Mutational analysis of a minibinder against an Ochrophyta SKP1 protein

The target was the SKP1 component POZ domain-containing protein from Ochrophyta.

Target sequence: MLHPNLQVSKEGDDFPVDIDVARMSELVKGMLDEDNDDDEDTEIPLPNVKAAVLRKVIEFCQHHKGEPMTEIEKPLKSARMGEVVQKWYADFVNVEQVLLFELILAANYMDIKPLLDLTCATVASMIKGKTPEEIRKNVQYCK

Starting minibinder sequence: MEEEEEEEEELYEELKKDAEKAIKIILDFLEAEDDPEKDDIKKILREIFEELIKKMLKEAREEQ

The two are predicted to dock like this:
Amino acid sequence: MLHPNLQVSKEGDDFPVDIDVARMSELVKGMLDEDNDDDEDTEIPLPNVKAAVLRKVIEFCQHHKGEPMTEIEKPLKSARMGEVVQKWYADFVNVEQVLLFELILAANYMDIKPLLDLTCATVASMIKGKTPEEIRKNVQYCK
Amino acid sequence: MEEEEEEEEELYEELKKDAEKAIKIILDFLEAEDDPEKDDIKKILREIFEELIKKMLKEAREEQ
Repeated sequence: MLHPNLQVSKEGDDFPVDIDVARMSELVKGMLDEDNDDDEDTEIPLPNVKAAVLRKVIEFCQHHKGEPMTEIEKPLKSARMGEVVQKWYADFVNVEQVLLFELILAANYMDIKPLLDLTCATVASMIKGKTPEEIRKNVQYCK
Repeated sequence: MEEEEEEEEELYEELKKDAEKAIKIILDFLEAEDDPEKDDIKKILREIFEELIKKMLKEAREEQ
């Protein structure tokens, strides 16, 4: 671990992240690359990402560094994510729908393309082959 | 006071733009371009993201 940076959640929680892992986010990469090469412990405020979501994002990026995700084809050939990506990634998105949608917005905000593709493909897999009526019954945000 | 409300509105609009980008990607994975149900699917996704965004903004205000 050479260069930790502190990603700071909406609640103010600090998440030290290795610089190689943090640079998967184009947002964070841009902040780190702005003529501040001397700043080893740069704080990166992420006011729109709550701690629970940021923890999942960091988990994704850490795993991706060691085992990059297979590029997901458009359109999807299967509604089974285990047939589309490696098992770890299919398990990673096997979460409550609320968290899945939160991850989509976080991945878009932080500009993490493989995470955005994974989460969007997962939503698409839930919708694939269904009518709008079936989608409303099976894919909904809890009130 | 009014400046905080203006910043919240700007954040809301930014999140809506982000949601629209995500919806486009979801539809690309579905191959929904020529699907006659495309507009209905898009509307459902917009409703889901809108509820999420409202919840996110409400939680931000309560954490004051």

Nothing was measured in the laboratory; all structures and effects on binding were predicted by a model.

(1) The first design, I48P+A60L+E63A, was predicted to be neutral, and the starting sequence was retained. In the binder's second helix, Pro48 still lay against target Phe101 and Tyr141 but no longer reached Val139, while Leu60, like the alanine before it, only grazed target Lys10. Ala63 removed a negative charge near target Glu11, and binder Glu47 lost its salt bridge to target Arg136. These effects may have been small or may have cancelled.

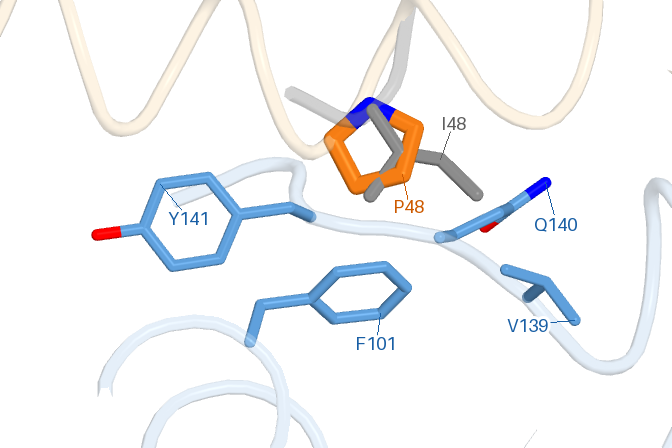
The I48P site, with the old side chain in gray, the new one in orange, and target Phe101, Val139 and Tyr141 in blue. The close-ups each come from a single predicted structure, whose polar contacts are dashed; the description keeps to bonds found in a majority of the models.

(2) L11I+E31K+E63M also left predicted binding about the same. Ile11 gave up the leucine's contact with target Asn48, whereas Met63 replaced a repulsive pairing with packing against target Lys10 and Glu11. Binder residue 31, in the loop, touched target Pro75 with either charge.

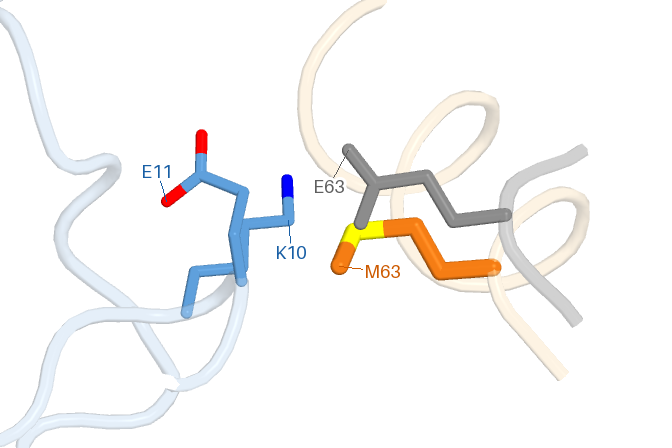
E63M beside target Lys10 and Glu11.

(3) The model found I25E+L45I+E63D harmless but no improvement. Ile25, in the first helix, had rested on target Leu116 and Cys120. Glutamate kept Cys120 and formed a salt bridge with target Lys74, a gain perhaps offset by the nearby acidic Asp117. Ile45 preserved the hydrophobic contact with target Ile127, and Asp63 scarcely met the target.

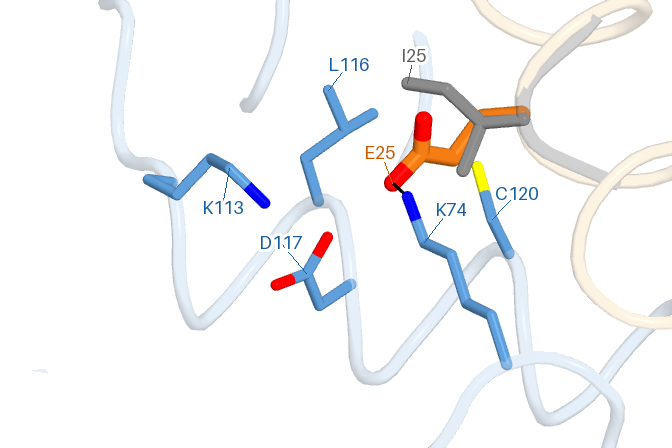
I25E among target Lys74, Leu116, Asp117 and Cys120.

(4) A22S+I48P+E51F+M56Y was predicted to stabilize the complex and became the best design so far. Ala22 and Met56 had made only marginal contact, but the Ser22 hydroxyl hydrogen-bonded to target Asn108, and Tyr56 bonded to target Glu102 while leaning on Lys50. Phe51 extended the packing from target Tyr141 to Cys142, Pro48 kept the isoleucine's partners, and binder Asp28 now touched target Lys74. The added hydrogen bonds and aromatic surface plausibly helped, although no mutation was tested alone.

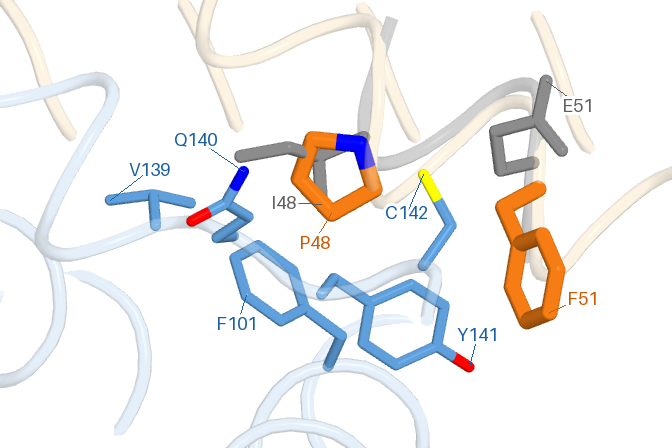
I48P and E51F with target Phe101, Val139, Tyr141 and Cys142.

(5) On this new background, L30I+I44V+F49L was predicted to bind worse. Ile30 and Val44 retained their predecessors' partners, but Leu49 reached only target Phe101 and Leu105, whereas the phenylalanine had also covered Ile104. Nearby, binder Pro48 and Phe51 parted from target Tyr141 and Cys142, respectively. Despite contacts gained elsewhere, the smaller residue at 49 may have left this hydrophobic patch underfilled.

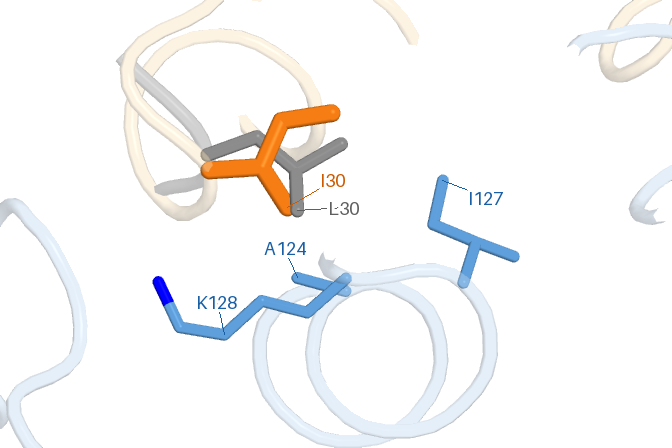
L30I against target Ala124, Ile127 and Lys128.

(6) The prediction for E14Q+S22N+E37L was deleterious. Asn22 pressed against target Ile104 and Asn108 without the serine's hydrogen bond, although binder Lys21 gained one to Asn108. Position 14 had hardly engaged the target, and Leu37 stayed on target Pro132. Packing on target Ile135 and Val139 also lapsed, possibly because the larger residue at 22 altered how the helices sat.

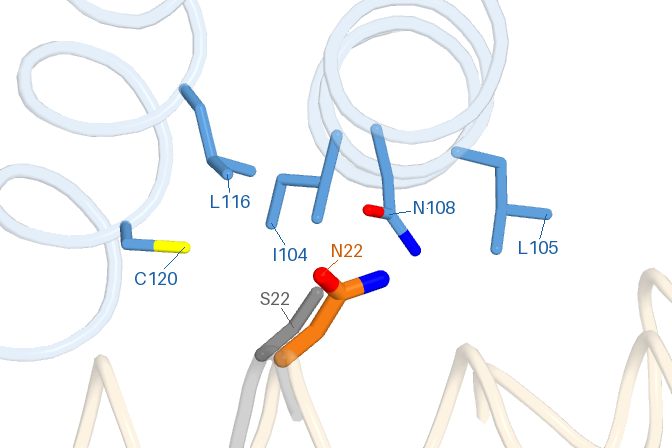
S22N near target Ile104, Leu105 and Asn108.

(7) By the model, E37S+P48D+F51K was less likely to bind. Ser37 remained on target Pro132, and Lys51 on target Tyr141 and Cys142, while Asp48 kept target Phe101 and Val139 but lost Tyr141. The hydrogen bond from binder Tyr56 to target Glu102 also disappeared. Charged groups are costly to strip of water, so placing them on this largely nonpolar surface was a likely liability.

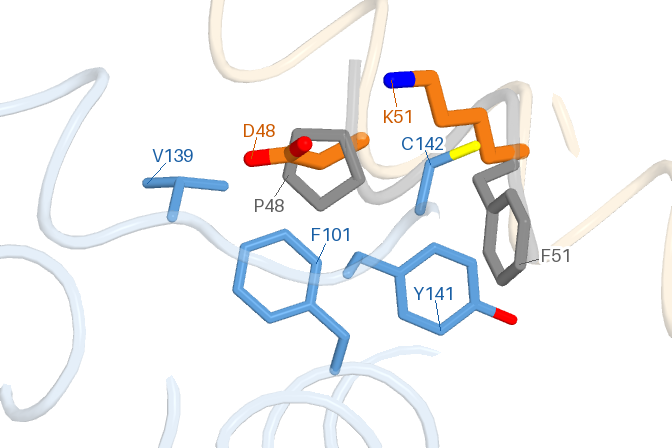
P48D and F51K facing target Phe101, Val139, Tyr141 and Cys142.

(8) D18E+S22A+I25A was predicted to destabilize the complex. Glu18 engaged target Asn108 as the aspartate had, but returning position 22 to alanine removed the serine's hydrogen bond to that residue. Ala25 touched target Cys120 and fell short of Leu116, and binder Phe29 lost contact with target Glu73. Either truncation could have loosened the first helix's hold.

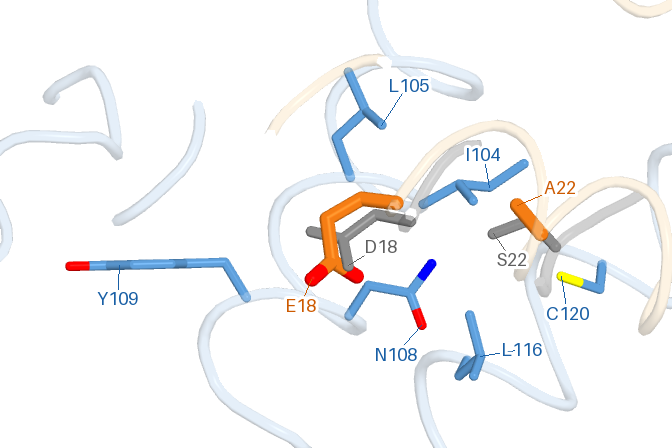
D18E and S22A with target Ile104, Asn108, Tyr109 and Cys120.

(9) I25L+A30-site mutation L30A+D40E was predicted to be beneficial and was carried forward as the best design so far. Leu25 added target Lys74 to the existing contacts with Leu116 and Cys120. The longer Glu40 stayed on target Pro132 and reached Arg136 to form a salt bridge, while Ala30 kept target Ala124 and Ile127 but released Lys128. Together, the gains apparently outweighed the losses, which included binder Asp18's backbone hydrogen bond to target Asn108 and binder Asp28's contact with Lys74.

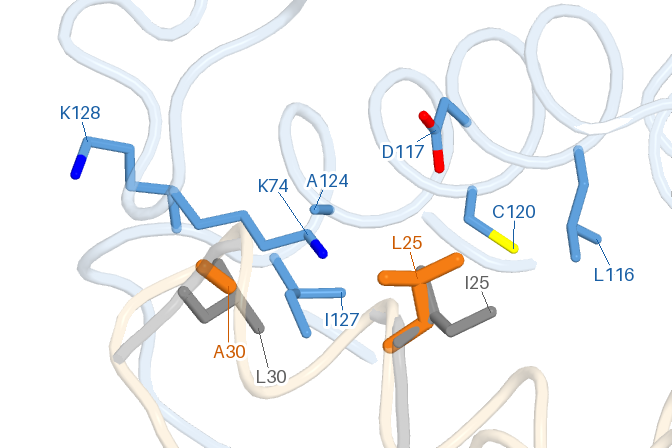
I25L and L30A alongside target Lys74, Leu116, Cys120, Ala124 and Ile127.

(10) Against that design, F29L+E31D+I44V was predicted to be neutral and was not kept. Leu29 lost the ring's contacts with target Ile72, Glu73 and Asp117, yet held Lys74, Leu76, Cys120 and Ala121, along with the backbone hydrogen bond to Leu76. Asp31 stayed on target Pro75, and binder Ile41 took over the contact with target Pro132 that Val44 gave up. The central contacts of position 29 seemed sufficient here.

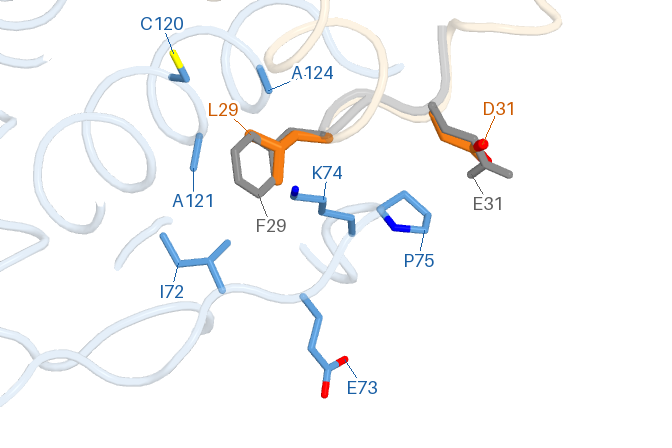
F29L and E31D with target Ile72 to Pro75, Cys120 and Ala121.

(11) S22T+F51L+E59N was predicted to bind far worse. Thr22 still hydrogen-bonded to target Asn108 and also touched Ile104, and Leu51 remained on target Cys142. The neutral Asn59 lost the salt bridge to target Lys10, and the links from binder Glu47 to target Arg136 and from binder Tyr56 to target Glu102 vanished. These polar losses may have contributed, but did not clearly account for so large a decline.

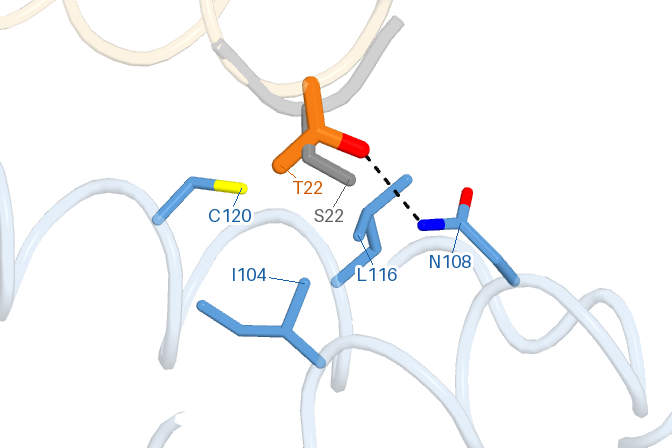
S22T amid target Ile104, Asn108, Leu116 and Cys120.

(12) The model rated E37A+L45R+E59K strongly deleterious. It could not place the binder reliably, so only the old contacts offered clues. Leu45 had lain on target Ile127, a poor setting for a charged arginine, and Glu59 had paired with target Lys10, which a lysine would be expected to repel. Ala37 also shortened a side chain that had touched target Pro132.

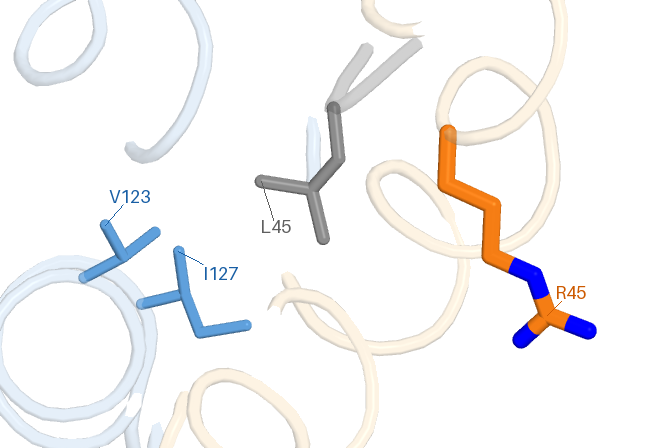
L45R, overlaid on the earlier design's pose, with target Val123 and Ile127.

(13) E31L+Y56R+E63D was predicted to be harmless, without displacing the best design so far. Arg56 turned the tyrosine's hydrogen bond with target Glu102 into a salt bridge, stayed on Leu105 and bonded to the backbone of Asn48. Binder Asp63 and Glu59 paired with target Lys10 and Lys50, respectively. However, Leu31 drew away from target Pro75, and binder Leu25 and Glu47 lost target Lys74 and Arg136, which may explain why the new salt bridges brought no net gain.

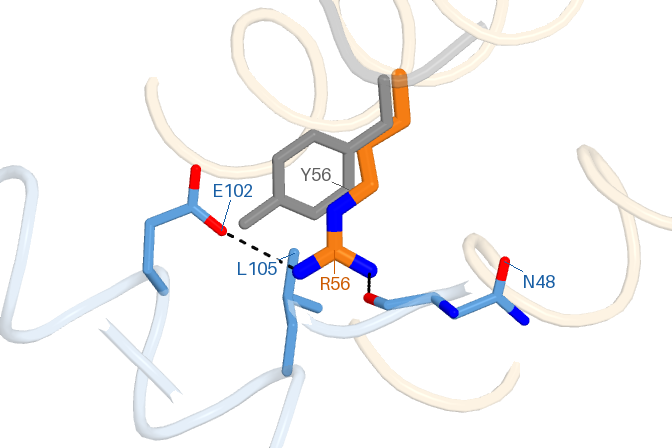
Y56R with target Asn48, Glu102 and Leu105.

(14) With A30Y+E31R+E63D, the complex was predicted to be less stable. Tyr30 touched target Ile127 and Lys128 but left Ala124, and Arg31 only brushed target Pro75. Asp63 again paired with target Lys10. The losses at binder Leu25 and Glu47 matched those of the preceding, neutral design, but here binder Leu45 also separated from Ile127, suggesting that the bulky tyrosine disturbed the neighboring packing.

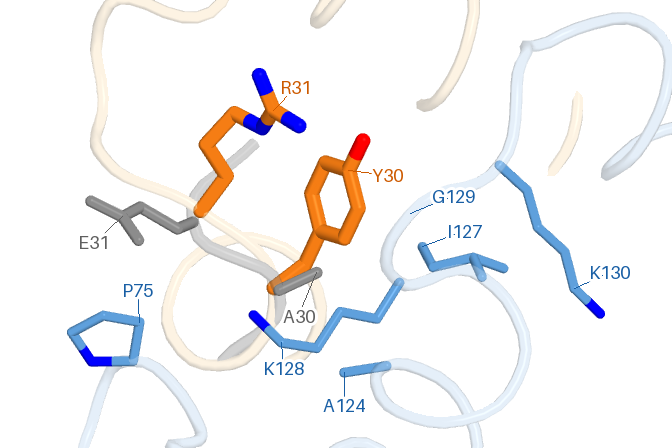
A30Y and E31R near target Pro75, Ala124, Ile127 and Lys128.

(15) D28Y+I41V+L52E+E59P was predicted to be harmful. Leu52 had nestled against target Phe101, Glu102 and Leu105; glutamate gained a hydrogen bond to target Tyr141 but abandoned Phe101 and Leu105 and set its charge beside Glu102. Pro59 removed the salt bridge to target Lys10 and may have strained the helix. Tyr28 lay on target Lys74 and Val41 kept target Ile135, making them less obvious causes.

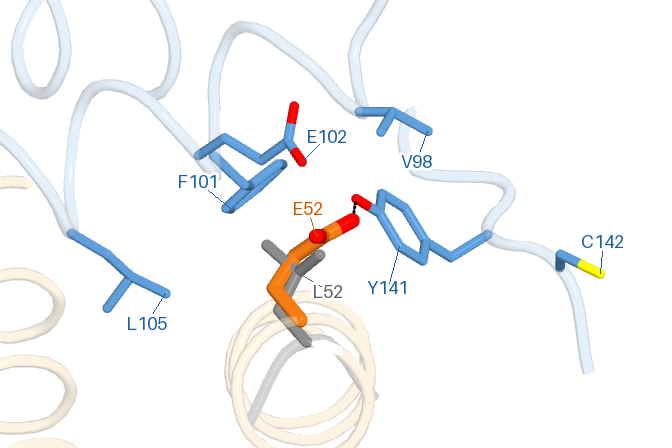
L52E among target Phe101, Glu102, Leu105 and Tyr141.

(16) The design P48V+F51E+L52V was less likely to bind, according to the model. Val48 exchanged target Tyr141 for Val139, Glu51 moved from target Cys142 to Tyr141, and the shorter Val52 touched target Phe101 and Tyr141 but no longer Glu102 or Leu105. Binder Leu45 left target Ile127, and binder Tyr56 and Glu59 lost their polar links to target Glu102 and Lys10, consistent with a less well seated second helix.

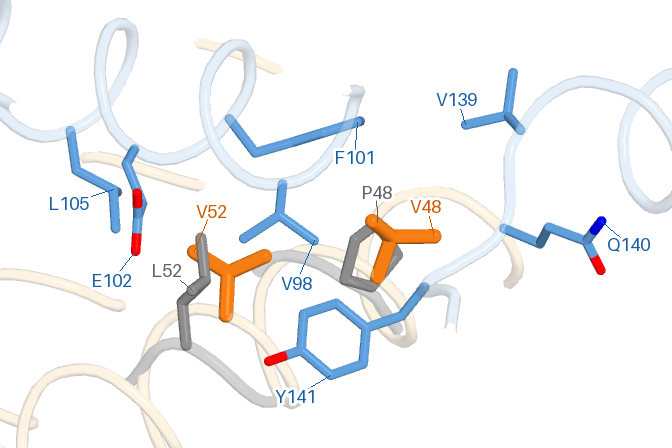
L52V and P48V with target Phe101, Glu102, Leu105, Val139 and Tyr141.

(17) L11I+P48L+K55I was predicted to destabilize the complex greatly. Neither new isoleucine made lasting contact, although Ile55 removed a positive charge near target Lys50. Leu48 kept target Phe101 and traded Tyr141 for Val139, while binder Leu45 lost target Ile127, and Leu52's packing and Tyr56's hydrogen bond with target Glu102 lapsed. Proline may have shaped the helix to suit these contacts, but it had brought no evident gain in the first design, and the size of the effect remained unexplained.

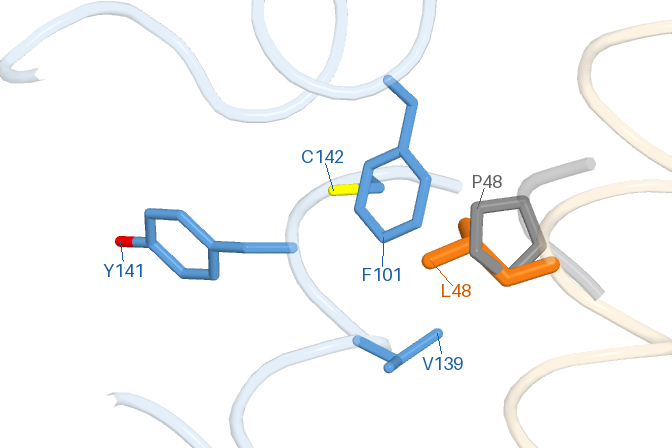
P48L beside target Phe101, Val139, Tyr141 and Cys142.

The best design overall was the ninth, A22S+I25L+L30A+D40E+I48P+E51F+M56Y relative to the start. It was predicted to bind better than the starting minibinder, with a confidently modelled interface.

Final sequence: MEEEEEEEEELYEELKKDAEKSIKLILDFAEAEDDPEKDEIKKILREPFEFLIKKYLKEAREEQ

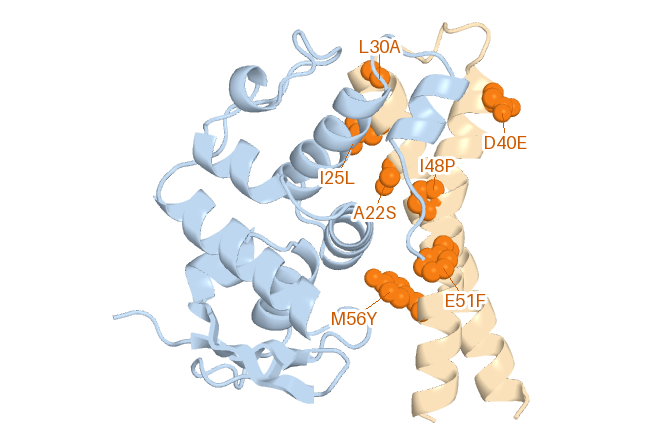
The final complex, with the target in pale blue, the binder in pale orange and the side chains that differ from the start as orange spheres.

Taken together, the predictions favored a hydrophobic face spanning both binder helices. On the first, Leu25, Ile26, Phe29 and Ala30 covered the target surface from Leu116 to Ile127, and residue 29 also bonded to the backbone of target Leu76. On the second, Ile41, Ile44 and Leu45 met target Ile127, Pro132 and Ile135, while Pro48, Phe49, Phe51 and Leu52 covered the patch formed by target Phe101, Ile104, Leu105, Tyr141 and Cys142. Around this core, the model preferred a small hydrogen-bonding side chain at 22 for target Asn108, tyrosine or arginine at 56 for target Glu102, and glutamates at 40 and 59 for target Arg136 and Lys10. Binder positions 31 and 63 accepted varied residues.

The predictions argued against charge at binder positions 45, 48 and 52, smaller side chains at 49 and 52, an aromatic ring at 30, and replacing Ser22, Pro48 or Phe51 once they were in place. Because mutations always came in groups, each of these preferences remained an inference, but added polar contacts generally did not compensate in the model for disturbed packing along the second helix.